Q: The target is the membrane-bound lysozyme inhibitor of c-type lysozyme from Pseudomonadota: MRQMRQSRARSEGGAALLWALTLVTAGPSVAAAPWPFEGVWDCEVGTFTFTGSDYDSGEAPMPIVDIAPEGDTFTLTFEDDYQLSLAMNPDGTMTWFSPVSGDSFLCRRTP

The starting binder is a nanobody, numbered sequentially along its chain: EVQLVESGGGLVQAGGSLRLSCVASGIELLYKLNAWYRQPPGNERDWVATILGGITFYADSVKGRFTVSRDNAKNTLYLQMNSLEPEDTATYYCWDEYNKIWGQGTLVTVSS

Backbone model:
């Protein structure tokens, strides 16, 4: 009558903790190549800085919550549904456009 | 040497349609940002519509009635204006962002 040694199903917290913590986050966090609009730009009215996650027009960083590429044009969406459109020009300049106001600037990358 | 020349303006009845053209010469302007603006009599110049790449944008006052488009083979920007209202009466200007150039304007008059 030796089935009692294995008859009690038990769950140990160690197996569940090991499962949840160690495997999920290791591989896919490798950074992608930068977006073409990333950098520090002179945009006629000021210096605008774009990273993969933030836009800063000189006041405070605004988190970018979505990036929608179409060819060389990128539509950025922010937390309050504000949007910008950025178009990369063949000469290395960038066009900045606000669909809310219709304002546009021609931007030059700073060294 | 770089010019934008608007045409197609005129007198039209309310509810009518009109198509404006803006022909660029001296350089290819139309793969970047191009726009239409309008200046009502005695008022400031207002944004109407923009084409950037293949994407179009409109002021709220013209959404659903106006369509901006670009013909790269003809180096020409268009504004199709439908369901015209007397409030659309203005001089319409073509804009090229890259060269910072305005056209001379074309007058649109919408009569009731």
């Amino acid at each position: 009558m030796r089935q009692m040694r294995q008859s009690r199903a038990r769950s140990e917290g160690g197996a569940a903790l090991l499962w949840a913590l160690t495997l999920v986050t290791a591989g896919p966090s490798v950074a992608a190549a930068p977006w073409p609009f990333e950098g520090v730009w002179d945009c006629e009215v000021g210096t605008f800085t774009f990273t993969g996650s933030d836009y800063d027009s000189g006041e405070a960083p605004m988190p970018i919550v979505d990036i929608a590429p179409e060819g060389d044009t990128f539509t950025l969406t922010f937390e309050d549904d504000y949007q910008l459109s950025l178009a990369m020009n063949p000469d290395g300049t960038m066009t900045w456009f606000s669909p809310v106001s219709g304002d546009s600037f021609l931007c030059r990358r700073t060294p | 040497e770089v010019q934008l020349v608007e045409s197609g303006g005129g007198l039209v009845q309310a509810g009518g349609s009109l198509r404006l053209s803006c022909v660029a010469s001296g350089i290819e302007l139309l793969y970047k940002l191009n726009a239409w603006y309008r200046q009502p009599p005695g008022n400031e110049r207002d944004w109407v519509a923009t084409i950037l790449g293949g994407i179009t944008f409109y002021a709220d006052s013209v959404k659903g009635r106006f369509t901006v488009s670009r013909d790269n083979a003809k180096n020409t920007l268009y504004l199709q204006m439908n369901s015209l209202e007397p409030e659309d009466t203005a001089t319409y200007y073509c804009w090229d962002e890259y060269n910072k150039i305005w056209g001379q304007g074309t007058l649109v008059t919408v009569s009731s």

How does it sit?

A: All structures and binding effects here are computed, not measured. The binder's Leu33 in CDR1, framework Trp47, and Thr50, Leu52 and Phe57 in CDR2 gather around Phe97 on the target's strands. Its Ile55 rests against target Glu70 and Thr73. In CDR3, Glu97 hydrogen-bonds to target Ser104, Tyr98 hydrogen-bonds to target Asp91, and Lys100 forms a salt bridge with target Glu44.

Q: Every swap is made in the binder, on the current lead. Assess whether leucine 33 to asparagine, threonine 50 to leucine and leucine 52 to aspartate damage binding.

A: They do; predicted binding suffers badly, and no reliable pose emerges. All three original residues touch target Phe97. Polar or charged replacements for the leucines probably suit that aromatic surface poorly, though the swaps can't be judged separately.

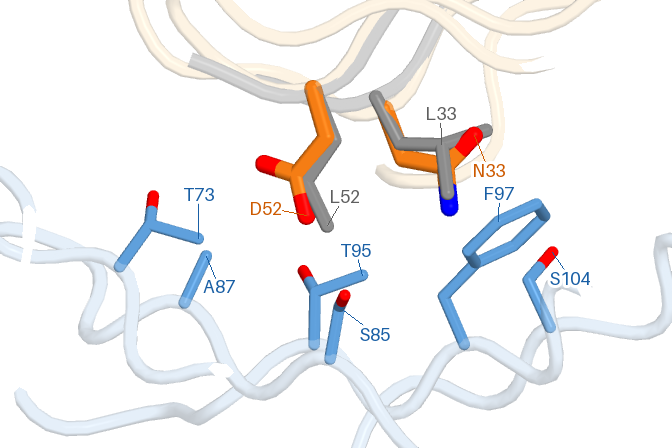
Leucine 52 to aspartate and leucine 33 to asparagine, overlaid on the earlier pose near target Thr95 and Phe97, with old side chains gray, new ones orange and target residues blue. Throughout, dashed lines are the polar contacts of just the one model drawn; only those that persist from model to model count as bonds in the text.

Q: Is binding impaired by tyrosine 31 to tryptophan, phenylalanine 57 to leucine and tyrosine 98 to methionine?

A: Yes, severely, in the prediction. The binder can't be placed with confidence. Tyr31 has no stable contact to lose, so likelier causes are removing Phe57's ring from target Phe97 and Pro99, or Tyr98's hydrogen bond from target Asp91.

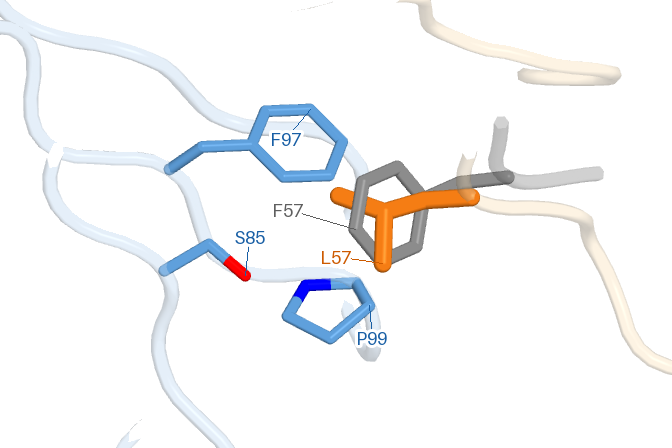
Phenylalanine 57 to leucine, beside target Ser85, Phe97 and Pro99.

Q: What's the effect of leucine 33 to isoleucine and phenylalanine 57 to tyrosine?

A: Neutral, as modelled. Ile33 keeps target Thr95 and Phe97 but loses Ser104. Tyr57 preserves the ring's packing and adds a hydrogen bond to target Ser85, while binder Tyr31 picks up target Asn89. Gains and losses may cancel, and neither swap is kept.

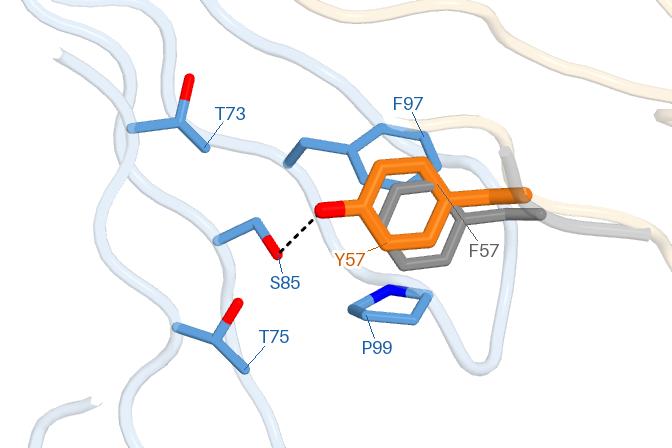
Phenylalanine 57 to tyrosine, with target Ser85, Phe97 and Pro99.

Q: Does binding survive threonine 50 to leucine and tyrosine 98 to phenylalanine intact?

A: No, it is predicted to weaken sharply, leaving the pose uncertain. Leucine may crowd target Phe97 where the smaller threonine fits, and phenylalanine lacks the hydroxyl for bonding to target Asp91. Either could be responsible.

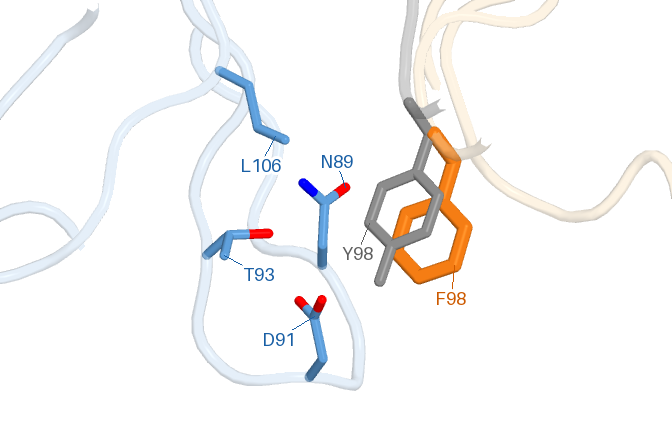
Tyrosine 98 to phenylalanine, near target Asp91 and Leu106.

Q: True or false: phenylalanine 57 to aspartate and lysine 100 to glycine would boost affinity.

A: False; expected affinity drops steeply, with no dependable docking. Aspartate offers a small charged group where a ring lies against target Phe97 and Pro99, and glycine gives up the salt bridge to target Glu44. Both plausibly cost something.

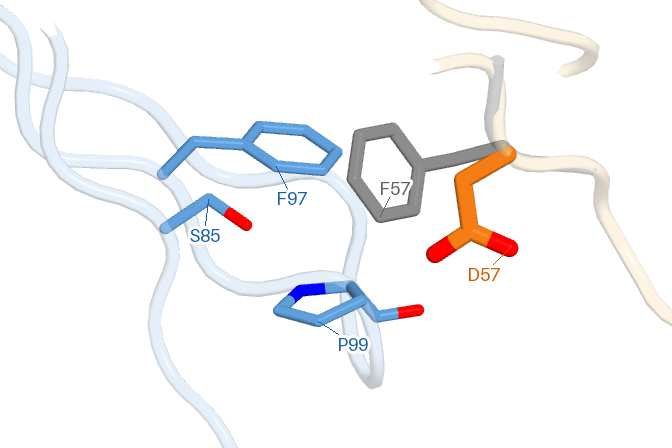
Phenylalanine 57 to aspartate, overlaid on the earlier pose beside target Phe97 and Pro99.

Q: I'd welcome your opinion on whether tyrosine 31 to arginine and leucine 33 to methionine push affinity up or down.

A: Down, by the prediction. Arg31, like the tyrosine, holds no lasting contact, and Met33 retains target Thr95, Phe97 and Ser104. Binder Lys32 even gains a salt bridge to target Asp72 and packing against Met88. The contacts don't explain this decline.

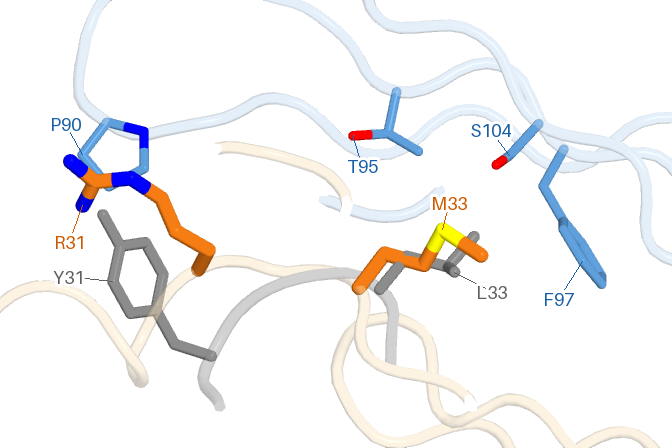
Leucine 33 to methionine and tyrosine 31 to arginine, with target Pro90, Thr95, Phe97 and Ser104.

Q: Assess whether glycine 54 to serine and isoleucine 55 to leucine damage binding.

A: They don't; predicted binding improves, and both swaps enter the current lead. Ser54 hydrogen-bonds to target Glu70, where glycine has no steady contact. Leu55 only grazes target Glu70, Thr73, Thr75 and Ser85, a lighter touch than isoleucine's. That points to the serine hydroxyl as the likelier help, though it isn't isolated.

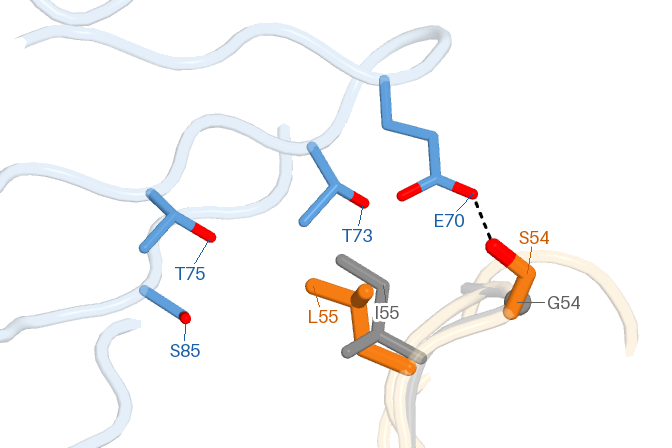
Isoleucine 55 to leucine and glycine 54 to serine, near target Glu70 and Thr73.

Q: Is binding impaired by serine 54 to glycine and leucine 55 to valine?

A: Yes, the computed binding is weaker. The hydrogen bond to target Glu70 disappears, and the shorter Val55 merely brushes that residue, although binder Leu52 gains packing on target Phe97. This fits a useful role for Ser54, but valine may share the blame.

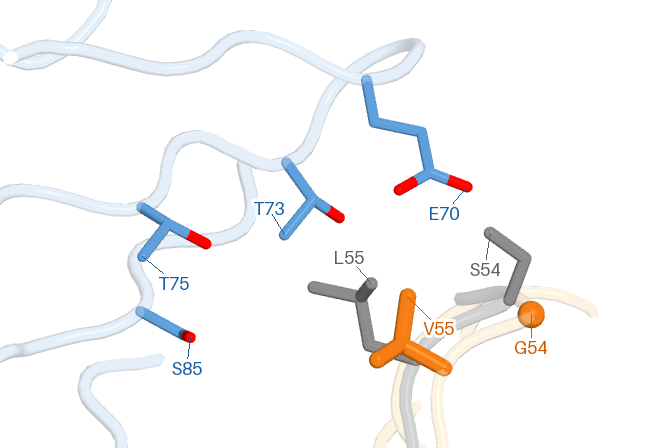
Leucine 55 to valine and serine 54 to glycine, near target Glu70 and Thr73.

Q: What's the effect of phenylalanine 57 to tyrosine and glutamate 97 to asparagine?

A: Positive, in the prediction, and both carry forward. Tyr57 again adds a hydrogen bond to target Ser85. Binder Glu97 sits close to the like-charged target Glu44; neutral Asn97 removes that pairing, keeps the bond to target Ser104, and trades a backbone bond at Leu106 for one at Phe105. Since Tyr57 brings no net gain alongside Ile33, relief of repulsion is a plausible contributor.

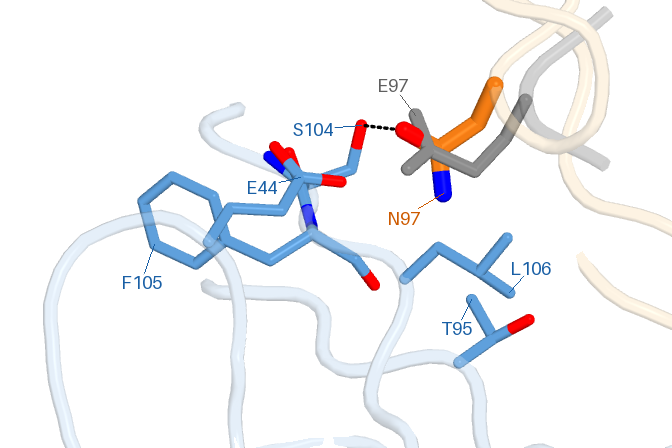
Glutamate 97 to asparagine, with target Glu44, Ser104, Phe105 and Leu106.

Q: Does binding survive leucine 55 to phenylalanine and tryptophan 95 to methionine intact?

A: No, modelled binding weakens. In the current lead Leu55 rests on target Thr73, and Phe55 reaches Glu70 as well. Met95, like the tryptophan, just skims target Ser104. However, binder Leu52 loses target Thr73 and Thr95, suggesting that the swaps disturb neighbouring packing.

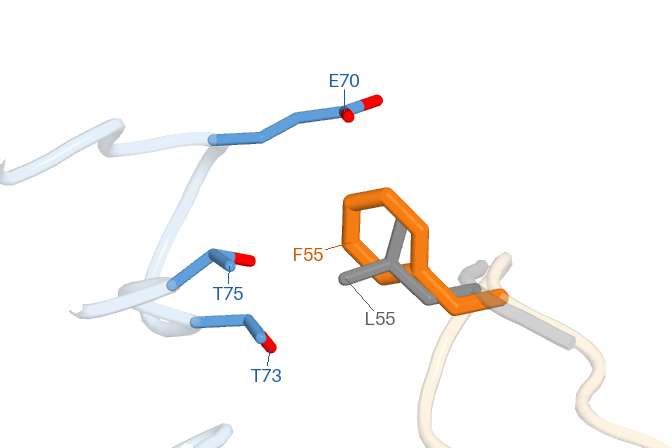
Leucine 55 to phenylalanine, beside target Glu70, Thr73 and Thr75.

Q: True or false: lysine 32 to alanine and tyrosine 98 to glutamine would boost affinity.

A: False; predicted affinity stays about level, and the current lead stands. Binder position 32 has no steady contact either way. Gln98 packs less against target Asp91 but still hydrogen-bonds to it and touches Leu106, so an amide seems able to stand in for the tyrosine.

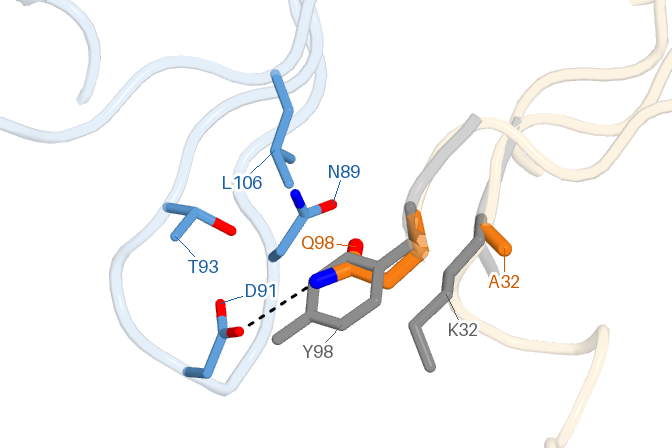
Tyrosine 98 to glutamine and lysine 32 to alanine, with target Asp91 and Leu106.

Q: Do asparagine 97 to glutamate and tyrosine 98 to leucine push affinity up or down?

A: Down, as computed. Glu97 brings negative charge back beside target Glu44. Leu98 cannot hydrogen-bond to target Asp91 and makes only glancing contact with Asn89 and Leu106. Binder Leu52 also loses target Thr95. Repulsion and the missing bond may both matter.

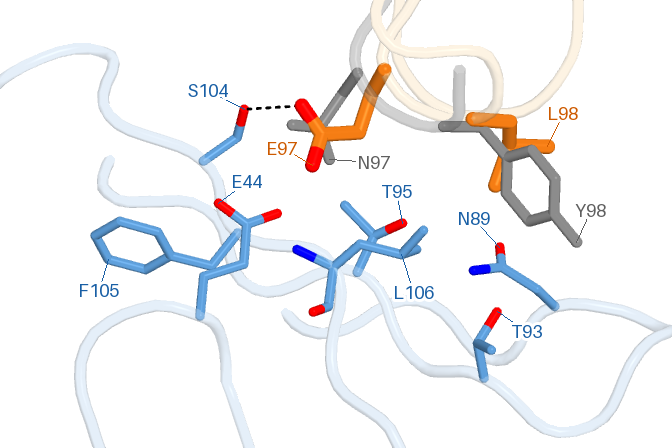
Asparagine 97 to glutamate and tyrosine 98 to leucine, near target Glu44, Ser104 and Leu106.

Q: Assess whether leucine 52 to valine and leucine 55 to tyrosine damage binding.

A: They do; the predicted loss is large. Leu52 spans target Thr73, Ser85, Ala87 and Thr95, whereas valine scarcely reaches Ser85 and Ala87. Tyr55 gains a hydrogen bond to target Glu70, but binder Tyr57 loses its bond to Ser85. The new bond apparently cannot offset those losses.

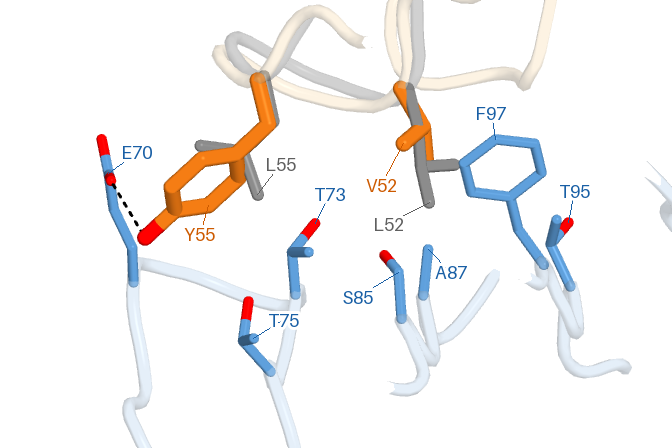
Leucine 52 to valine and leucine 55 to tyrosine, with target Glu70, Thr73, Ser85 and Ala87.

Q: Is binding impaired by leucine 33 to tryptophan and leucine 55 to glycine?

A: Yes, heavily, in the prediction, and no trustworthy pose remains. Tryptophan may be too bulky for Leu33's place against target Thr95, Phe97 and Ser104, while glycine leaves no side chain to cover target Thr73.

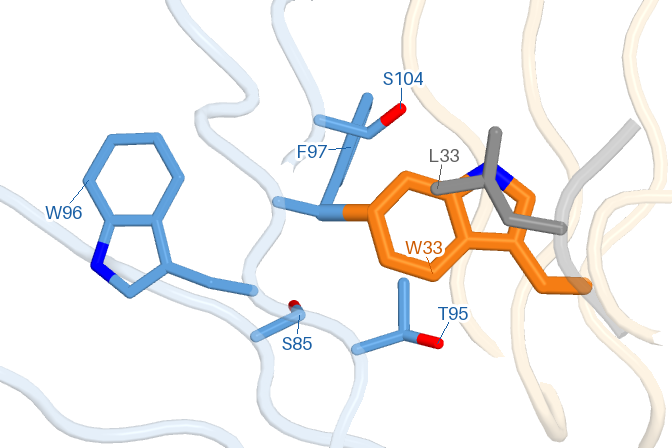
Leucine 33 to tryptophan, among target Thr95, Phe97 and Ser104.

Q: What's the effect of leucine 33 to phenylalanine and tyrosine 57 to lysine?

A: Negative, strongly so as modelled, with the binder's placement unresolved. A ring at position 33 may again overfill the space. Lysine replaces the flat surface lying against target Phe97 and Pro99 with a flexible, charged chain, and removes the hydroxyl that meets Ser85.

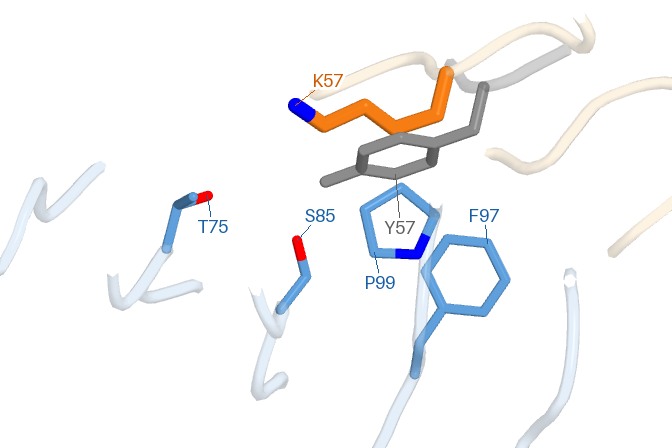
Tyrosine 57 to lysine, beside target Ser85, Phe97 and Pro99.

Q: Does binding survive leucine 30 to proline, lysine 32 to alanine and tyrosine 98 to glutamine intact?

A: Yes, predicted binding is essentially intact, though the swaps aren't kept. Binder positions 30 and 32 make no consistent contact before or after, which may explain their tolerance. Gln98 hydrogen-bonds to target Asn89 as well as Asp91 and still touches Leu106, without evident benefit.

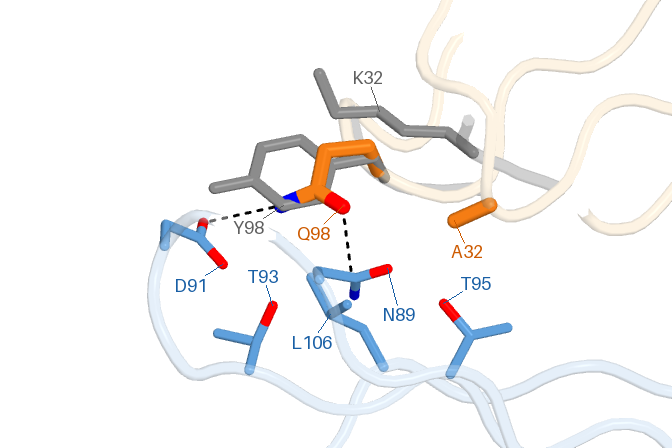
Tyrosine 98 to glutamine and lysine 32 to alanine, near target Asn89, Asp91 and Leu106.

Q: True or false: leucine 55 to asparagine and tryptophan 95 to threonine would boost affinity.

A: False; expected affinity falls a long way. Asn55 exchanges packing on target Thr73 for a hydrogen bond to Glu70, and Thr95 in the binder loses the tryptophan's faint touch on target Ser104. Binder Tyr98 gains target Asn89, but Leu52 loses target Thr73 and Thr95, and Asn97 stops packing on Ser104. Trp95 may help brace its neighbours, though both of its replacements coincide with swaps at position 55.

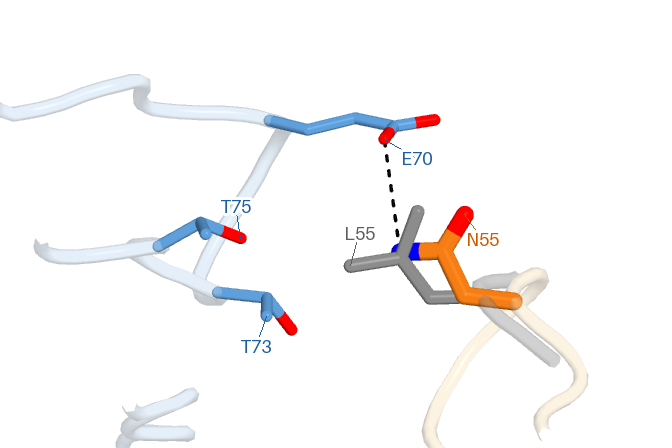
Leucine 55 to asparagine, with target Glu70, Thr73 and Thr75.

Q: I'd welcome your opinion on whether glycine 53 to asparagine, asparagine 97 to lysine and tyrosine 98 to glutamine push affinity up or down.

A: Up, by the prediction, and all three are kept. Asn53 hydrogen-bonds to target Thr73, where glycine has no stable contact. Lys97 forms a salt bridge with target Glu44, bonds to the backbone of Ser104, and packs on Ser104 and Phe105. Gln98 bonds to target Thr95 instead of Asp91. These gains seem to outweigh binder Leu33 losing target Ser104, Leu52 losing Thr73, and Tyr37 losing a bond to Gly102's backbone. Gln98 brings no net gain in earlier trials, so Lys97 and Asn53 are the likelier contributors.

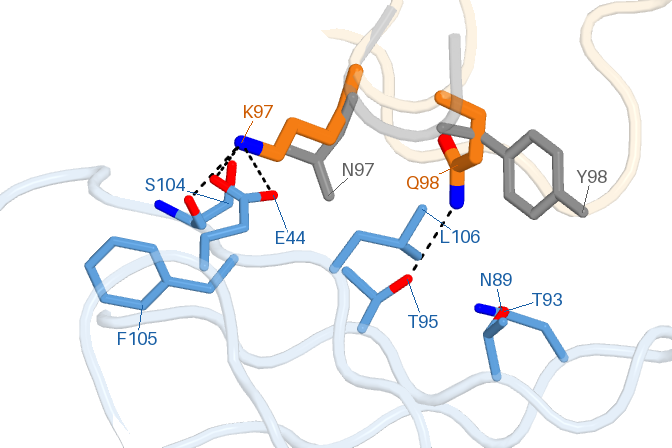
Asparagine 97 to lysine and tyrosine 98 to glutamine, with target Glu44, Thr95, Ser104 and Leu106.

Q: Which design is best overall?

A: The one from that last trial, which has a confidently modelled interface and far better predicted binding than the start. It carries Asn53, Ser54, Leu55, Tyr57, Lys97 and Gln98: EVQLVESGGGLVQAGGSLRLSCVASGIELLYKLNAWYRQPPGNERDWVATILNSLTYYADSVKGRFTVSRDNAKNTLYLQMNSLEPEDTATYYCWDKQNKIWGQGTLVTVSS

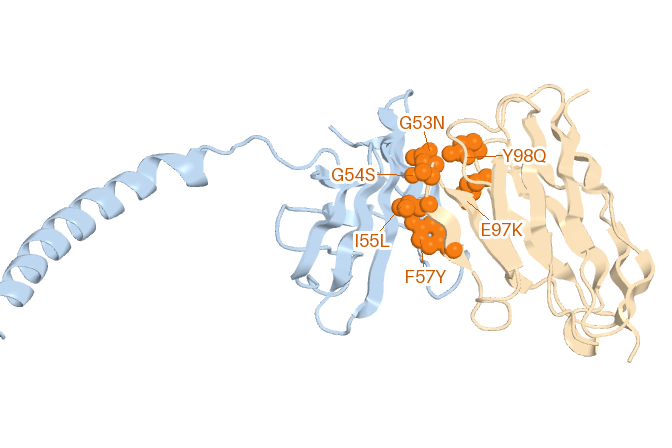
The whole final complex, with the target pale blue, the binder pale orange and side chains that differ from the start as orange spheres.

Q: What does this target want from a binder?

A: The predictions favor a snug, largely hydrophobic core, with binder Leu33, Trp47, Thr50 and Tyr57 around target Phe97, and Leu52 against target Ala87 and Thr95. Position 57 suits an aromatic ring, with tyrosine also reaching target Ser85, while position 33 suits a medium aliphatic chain.

Around that core, they favor polar partners: binder Asn53 for target Thr73 and Ser54 for target Glu70, with Leu55 packing alongside. In CDR3 they favor lysine at 97, facing target Glu44, and a side chain at 98 that can hydrogen-bond while touching target Leu106.

They disfavor rings at binder position 33, leucine at 50, shorter or charged residues at 52, nonaromatic ones at 57, an acid at 97, purely nonpolar ones at 98, and replacing Trp95. Because the swaps come in groups, these preferences are inferences, and an extra hydrogen bond is no assurance of better predicted binding when nearby packing is lost.